The target is the bacterial glycine cleavage system H protein.

Target sequence: MSQANGQRGLPINHGSRRGRLRSPALNNPADLRYTSSHEWLRLEADGTATVGITFHAQDALGELVYVELPEVGRKLAQGESCVVVESTKAASDVYAPVAGEVLAVNPALAEAPQTVNESPYADGWLFRMRPSDPSQIDALLDAGAYAAGPGAG

Starting binder sequence: SKAELRALKKLLKEIIKPMRVLYARMDELDAQIDEVEAAIARGPTKELREELAYLEERLAEVEAEYNVYYRQIKEVWARMRAAA

Computed backbone of the complex, before any changes:
Amino acid sequence: MSQANGQRGLPINHGSRRGRLRSPALNNPADLRYTSSHEWLRLEADGTATVGITFHAQDALGELVYVELPEVGRKLAQGESCVVVESTKAASDVYAPVAGEVLAVNPALAEAPQTVNESPYADGWLFRMRPSDPSQIDALLDAGAYAAGPGAG
Amino acid sequence: SKAELRALKKLLKEIIKPMRVLYARMDELDAQIDEVEAAIARGPTKELREELAYLEERLAEVEAEYNVYYRQIKEVWARMRAAA
Repeated sequence: MSQANGQRGLPINHGSRRGRLRSPALNNPADLRYTSSHEWLRLEADGTATVGITFHAQDALGELVYVELPEVGRKLAQGESCVVVESTKAASDVYAPVAGEVLAVNPALAEAPQTVNESPYADGWLFRMRPSDPSQIDALLDAGAYAAGPGAG
Repeated sequence: SKAELRALKKLLKEIIKPMRVLYARMDELDAQIDEVEAAIARGPTKELREELAYLEERLAEVEAEYNVYYRQIKEVWARMRAAA
């Protein structure tokens, strides 16, 4: 099925149709923290954080065609909608995993939003922030808890 | 400018609407093709092969229309980058 589906789908550069051609089995990276709404957070050595969406989330959404990123300097409450993604299937909100201030946004997504689909944990990051309450990070899910719960299905 | 960026975002959302309709149609055609292929695997007939060819032609037509919109999206992205 998966190989036959690749013969009938959209052009290969179309992630969602070629999504019957799945990426290799994706481990939720062990160095990340996760939310129940499918965001990941990587705590950086300098105390800042990088935020994106999981493989599970991008797979469910399909190929992204537009990402609306927050303005640099915006202050976020934990759980606040801060990114809107538009895919070939739907529009969806992305929520701040922790409270803090936006420091930078991924400039590649303006012209290549599908980078989120292709590399959700590396090049497909959404924004960087300075957490205002680092204890909120400790309350996020680790990879095992995410995989067993929100990421199971 | 900010006004130009707002207009481009509106245009992009208008292009996305028909893309979603076409994508859903492609999904429907894919499902129909899967069903016909399964039926052929169980017992090929001339009628089933003709149905498969028809569905594949319809899928290619919808894909071609979808790709026209996708090229428009790429042009809007470029204009947004220039306006930023």

Every structure and every effect on binding described here comes from computation, not from experiment.

Could the binder mutations I16→Y and I73→V weaken the interaction with the target? Yes, they are predicted to weaken it. In the starting design, I16 rests against the target's V65 and E86, while I73 only grazes V65. The variant cannot be placed reliably on the target, so its contacts are unknown, though tyrosine may be too bulky for the space I16 fills. The starting design remains the running best.

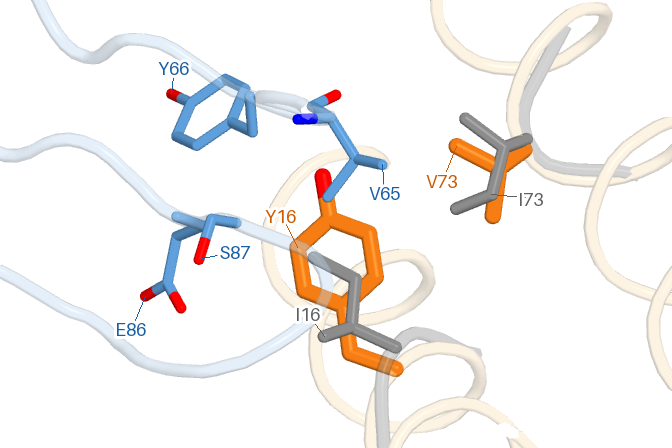
I16→Y and I73→V are overlaid on the earlier pose near target V65, Y66 and E86, with old side chains gray, new ones orange and target residues blue. Each close-up shows one of several predicted models, with close polar atoms joined by dashes; a bond that most other predictions lack is treated as absent in the text.

What is the expected effect of L12→F with D27→T? They are expected to diminish binding greatly. L12 lies against the target's Y66, and D27 forms a salt bridge with the target's R17. Threonine has no charge to keep that bridge, and phenylalanine needs more room than leucine. Either could explain why no dependable pose emerges, and both are dropped.

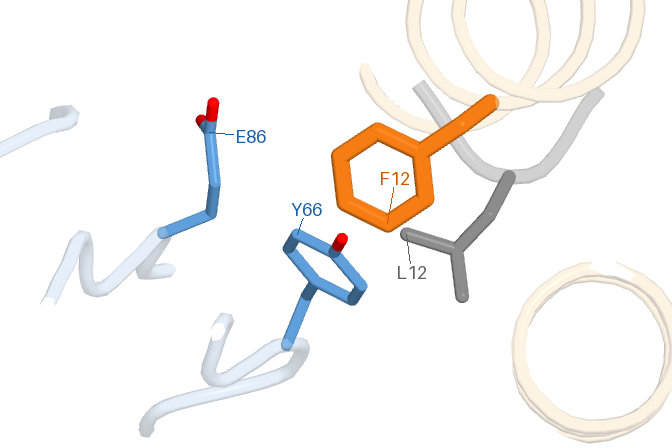
L12→F is shown beside target Y66 and E86.

What is the verdict on Y23→R with W77→Q? Beneficial, by prediction. R23 keeps the tyrosine's contacts with target T88 and K89 but gives up L10 and R17. Q77 retains the tryptophan's hydrogen bond to the backbone of target V65 and its contact with P113, while packing less widely. The binder shifts, bringing its K13 against target Y66, its M19 against T88 and its I73 against V65. Slimmer, flexible side chains may let the helices settle better. The pair enters the running best.

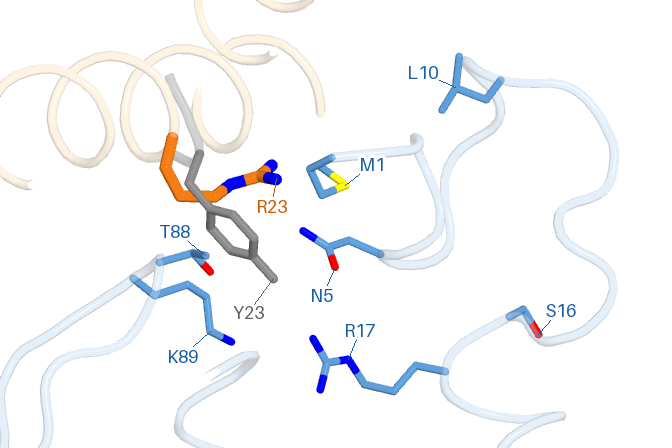
Y23→R is shown with target L10, R17, T88 and K89.

Is binding gained or reduced with K13→Q and R20→A? Sharply reduced, the model predicts. K13 touches target Y66 and pairs with E68. R20 forms a salt bridge with target E86 and hydrogen bonds to the backbone of S87 and A90. Removing both positive charges probably costs the binder its hold on this acidic patch, and no trustworthy pose remains. Neither mutation is kept.

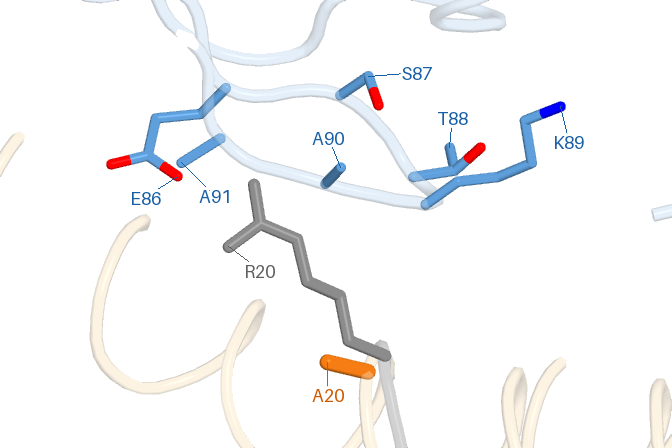
R20→A is overlaid on the earlier pose beside target E86 through A91.

Do I16→V and Q77→N compromise binding? Yes, predicted binding is compromised. Each side chain loses a carbon. V16 only brushes target V65 and E86, where I16 sat firmly, and N77 keeps the hydrogen bond to V65 but no longer reaches P113. In the shifted pose, binder K74 gains a hydrogen bond to the backbone of target E111, but binder K13, M19 and R23 lose packing contacts. The looser fit may explain the result, and the running best stands.

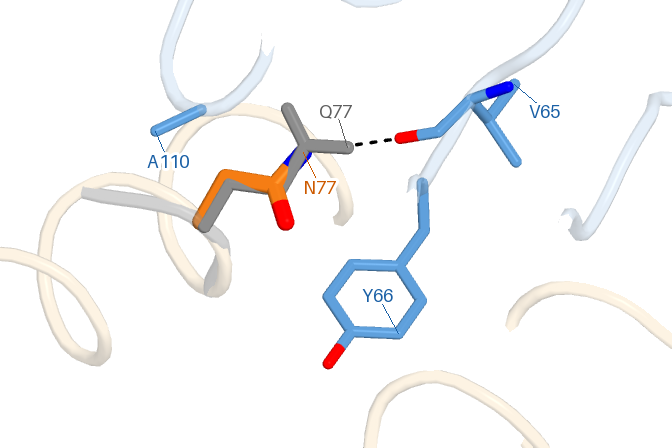
Q77→N is shown near target V65, Y66 and A110, with the old binder overlaid on the new pose.

If R20→E and R81→Q were made, would binding suffer? Yes, it is predicted to suffer badly. Glutamate puts a negative charge where R20 paired with target E86, so repulsion is a likely cause. R81, which leans on target E111, also loses its charge. The model finds no convincing pose, and the pair is discarded.

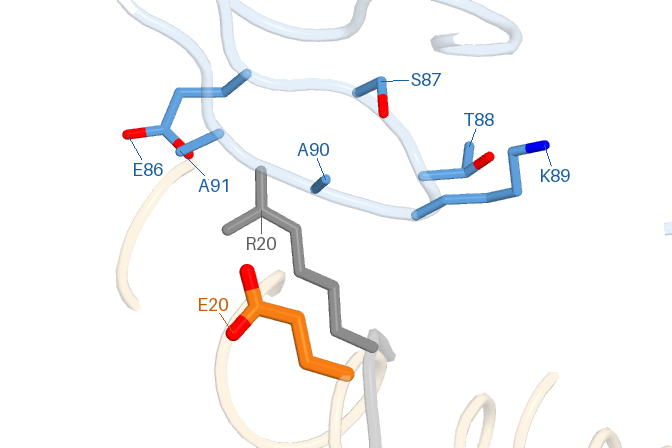
R20→E is overlaid on the earlier pose near target E86, S87 and A90.

Could R20→F, M26→F, Y70→F and I73→L weaken the interaction? Yes, they likely weaken it a great deal. Phenylalanine can supply neither R20's salt bridge and backbone bonds nor the hydroxyl through which Y70 bonds to target E63. M26 has no lasting contact, and I73 sits against target V65. The lost polar groups are plausible culprits, but without a reliable pose the four effects cannot be separated. None is carried forward.

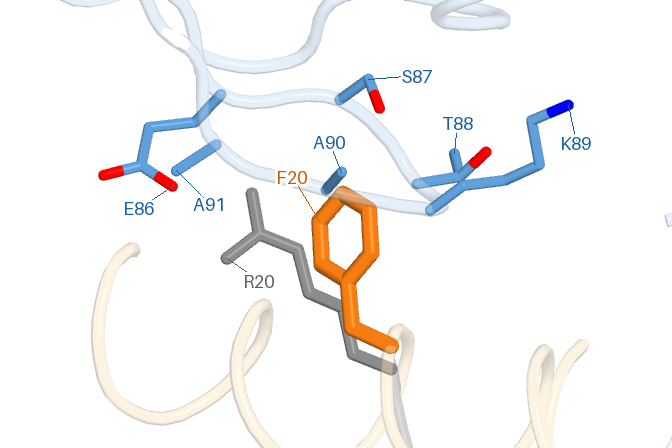
R20→F is overlaid on the earlier pose beside target E86 through A91.

How should L12→Q, I16→V, I73→L and A84→K affect binding? They are expected to enhance it. Q12 keeps leucine's contact with target Y66, and its amide adds a hydrogen bond to the backbone of A110. V16 moves from target V65 and E86 to Y66, while L73 stays against V65. K84 forms a salt bridge with target E111, where alanine had no stable contact.

The binder shifts again: its Y70 now lies against target V65 and T88, while its R20 loses the bond to S87 and its K9 and M19 lose packing contacts. All four mutations join the running best. I16→V and I73→L each appeared in a losing step, so a mutation cannot be judged from one combination.

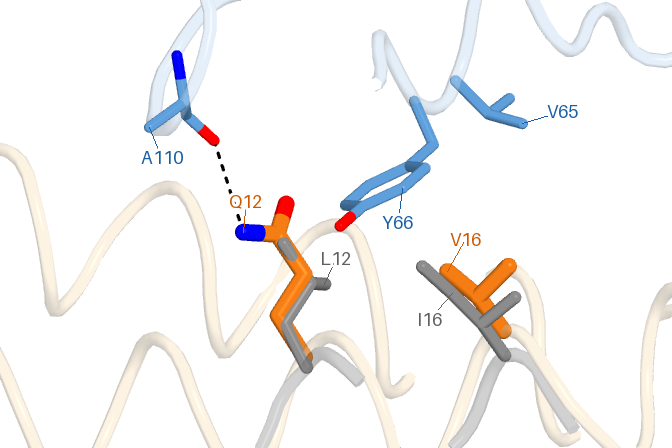
L12→Q and I16→V are shown near target V65, Y66 and A110, with the old binder overlaid on the new pose.

What is the verdict on Q12→Y with L73→I? Strongly detrimental, as modelled. Tyrosine removes the amide that bonds to target A110 and puts a large ring beside target Y66. Isoleucine served at position 73 earlier, which points suspicion at position 12, although its branching may fit target V65 less well after the shift. The variant has no settled pose and is set aside.

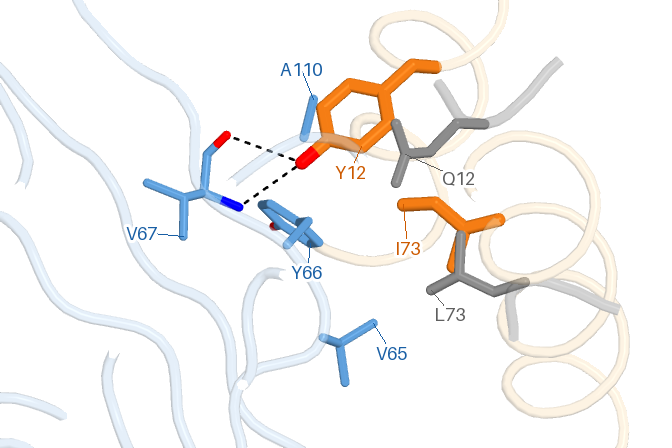
Q12→Y and L73→I are shown with target V65, Y66 and A110.

Is binding gained or reduced with K9→Y, D27→I, K74→N and K84→R? Predicted binding is much reduced. K9 and D27 only skim the target, at A110 and S2, whereas K74 and K84 form salt bridges with its E63 and E111. Arginine preserves the charge, but short, neutral asparagine cannot replace K74's bridge. That is one possible reason the pose becomes uncertain. The running best is unchanged.

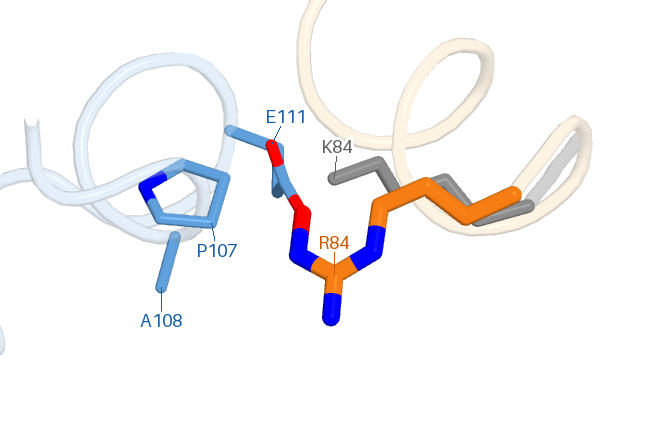
K84→R is shown near target P107, A108 and E111.

Do Q12→Y, D27→H, L73→W and K84→R compromise binding? Yes, severely, according to the prediction. Q12's bond to target A110 is again removed, and tryptophan may overfill the space where L73 meets target V65. The other two mutations alter a marginal contact and the partner of target E111. No credible pose shows which matters most, and all four are rejected.

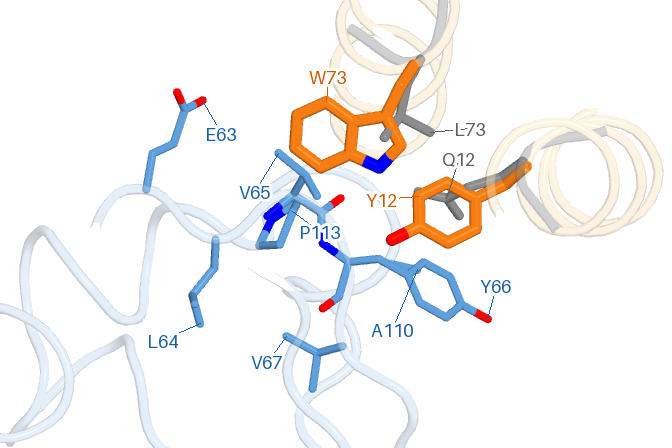
Q12→Y and L73→W are overlaid on the earlier pose near target V65, Y66, A110 and P113.

If Y66→K, K74→L, Q77→S and M80→I were made, would binding suffer? Yes, a large loss is predicted. The binder's own Y66 only lightly meets target S87 and T88, but the others are well engaged. Leucine cannot pair with target E63, serine is probably too short for Q77's bond to V65, and isoleucine lacks the reach of M80 toward A110 and E111. The variant cannot be positioned with confidence and is not kept.

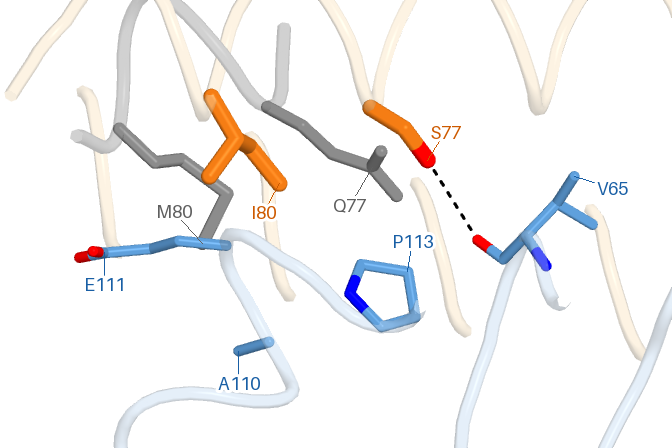
Q77→S and M80→I are shown with target V65, A110, E111 and P113.

Could Y66→R and L73→Y weaken the interaction? Yes, they likely weaken it substantially, and no firm pose is found. A tyrosine ring may crowd target V65 where leucine fits. The slight contacts of binder Y66 explain little, though it could help hold the binder's helices together. The running best stays as it is.

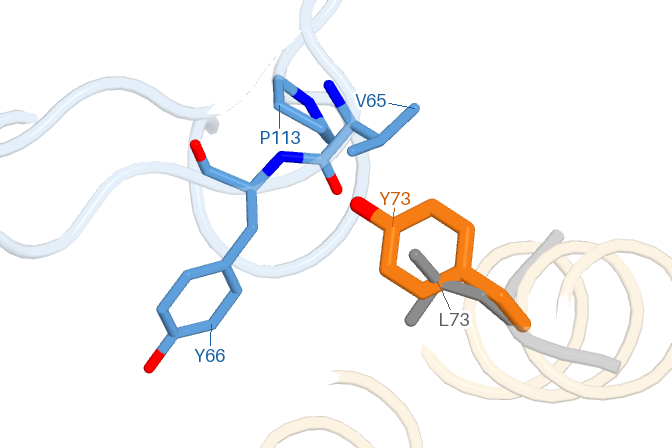
L73→Y is overlaid on the earlier pose beside target V65, Y66 and P113.

What effect is expected from Q77→V with R81→N? They are expected to diminish binding markedly. Q77 hydrogen bonds to the backbone of target V65, and R81 to that of E111. A valine side chain cannot make such a bond, and asparagine has far less reach than arginine. Losing both links may be why the pose is unresolved. Neither mutation is retained.

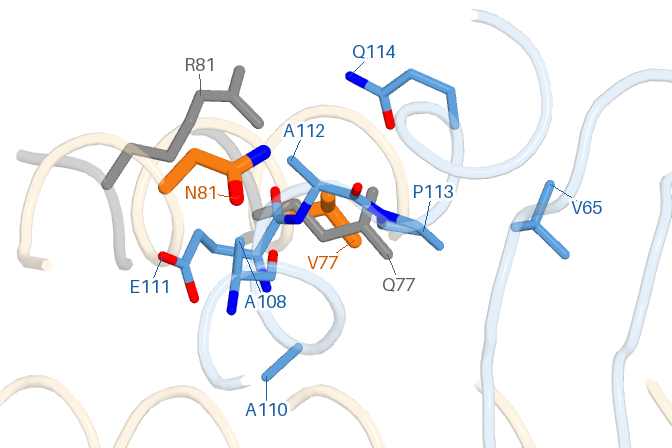
Q77→V and R81→N are overlaid on the earlier pose near target V65, E111 and P113.

What is the verdict on V16→T with R20→V? Highly detrimental, in the computed comparison. Threonine puts a hydroxyl into V16's nonpolar contact with target Y66. Valine removes R20's salt bridges, which in the running best reach both target E68 and E86. The lost charge seems the larger change, but there is no reliable pose to confirm this. Both are left behind.

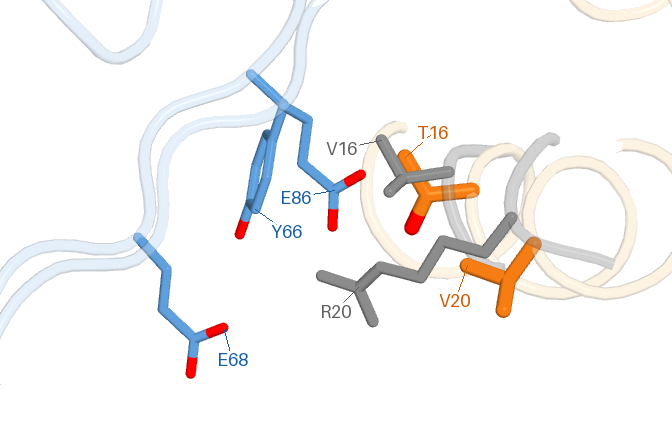
R20→V and V16→T are overlaid on the earlier pose with target Y66, E68 and E86.

Is binding gained or reduced with Q12→H and R81→F? Greatly reduced, by prediction. Histidine can form hydrogen bonds, but its rigid ring may not reach target A110 as glutamine does. Phenylalanine offers nothing to replace R81's bond to the backbone of target E111. The variant's placement is uncertain, and the running best holds.

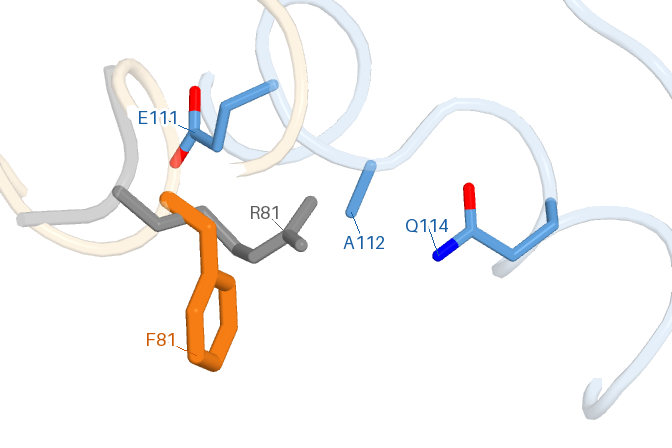
R81→F is overlaid on the earlier pose near target E111, A112 and Q114.

Do R23→Y and Q77→W compromise binding? Yes, the model suggests they do so heavily. This step restores two starting residues in place of R23, which touches target K89, and Q77, which engages target V65, E111 and P113. The rings were accommodated at the start but now yield no dependable pose, perhaps because the shifted interface leaves them less room. R23 and Q77 stay.

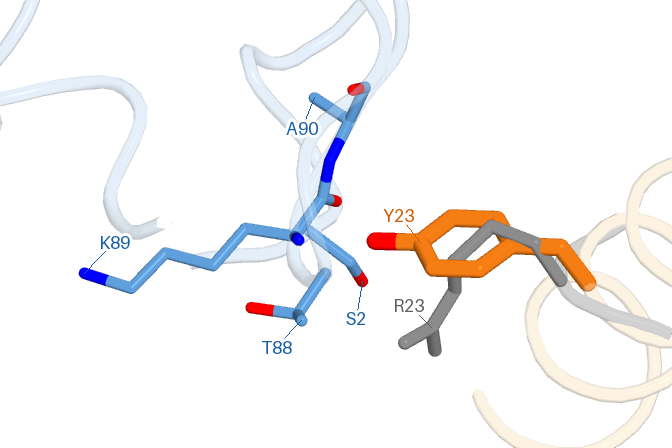
R23→Y is overlaid on the earlier pose beside target T88, K89 and A90.

If Q12→W and Y66→Q were made, would binding suffer? Yes, it is expected to suffer greatly. Tryptophan is much larger than the glutamine that fits against target Y66 and A110, and binder Y66 gives up its ring near target S87 and T88. As with every ring tried at position 12, no clear pose results, though a second mutation again clouds the cause. The pair is dropped.

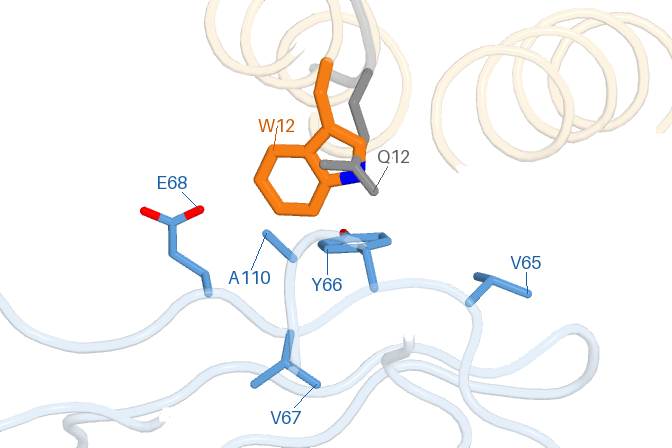
Q12→W is shown with target V65, Y66, E68 and A110.

Could M26→R and D27→N weaken the interaction? Unlikely; they are predicted to strengthen it. M26 had no persistent contact, whereas R26 hydrogen bonds to the backbone of target T88 and K89. Arginine's length and hydrogen bond donors suit the exposed carbonyls of a loop. N27 just brushes target K89, as D27 did S2, although removing a negative charge may also help near this acidic surface. Both mutations enter the running best.

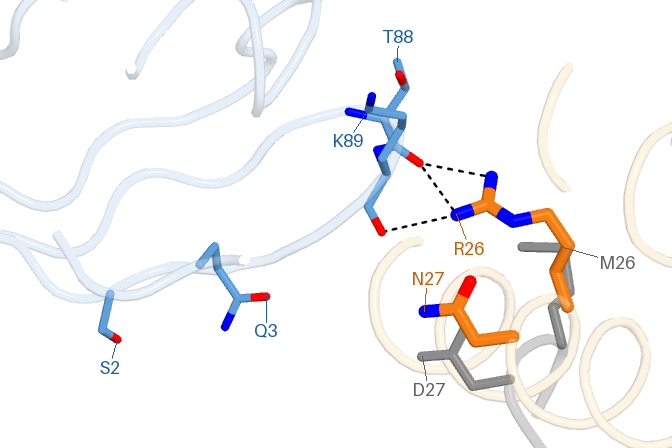
M26→R and D27→N are shown near target S2, Q3, T88 and K89.

That design is the best overall, with a confidently modelled interface and predicted binding far better than the starting design's.

Final binder sequence: SKAELRALKKLQKEIVKPMRVLRARRNELDAQIDEVEAAIARGPTKELREELAYLEERLAEVEAEYNVYYRQLKEVQARMRAAK

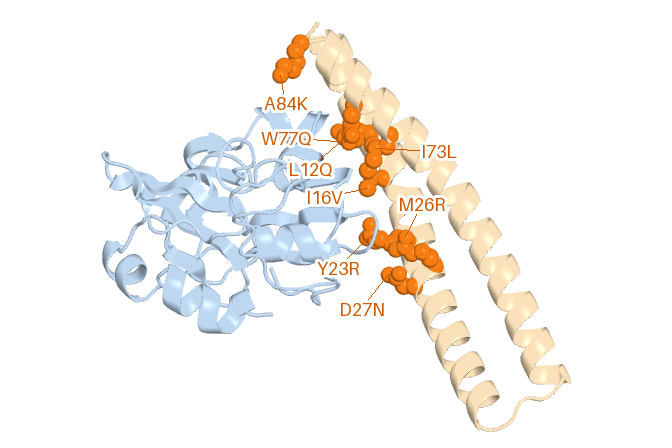
The final complex is shown with the target pale blue, the binder pale orange and the side chains that differ from the start as orange spheres.

The predictions favor a small nonpolar core surrounded by long polar and positive side chains. In the core, binder V16 meets target Y66, and binder L73 meets target V65, with binder M80 nearby against A110 and E111.

Around it, the target's glutamates favor positive partners. Binder R20 and, in the final pose, R23 pair with target E86, binder K74 with E63, and binder K84 with E111. The hydroxyl of binder Y70 also bonds to E63. The target's exposed backbone favors long hydrogen bond donors: binder Q12 reaches A110, Q77 reaches V65, R81 reaches E111, and R23 and R26 reach the stretch from S87 to K89.

The predictions disfavor replacing binder R20, removing the charge at 74, shortening 77 or 81, putting aromatic rings at 12, 16 or 73, and restoring them at 23 and 77. Every step combines mutations, so these preferences are inferred from patterns, and no single residue's effect is isolated.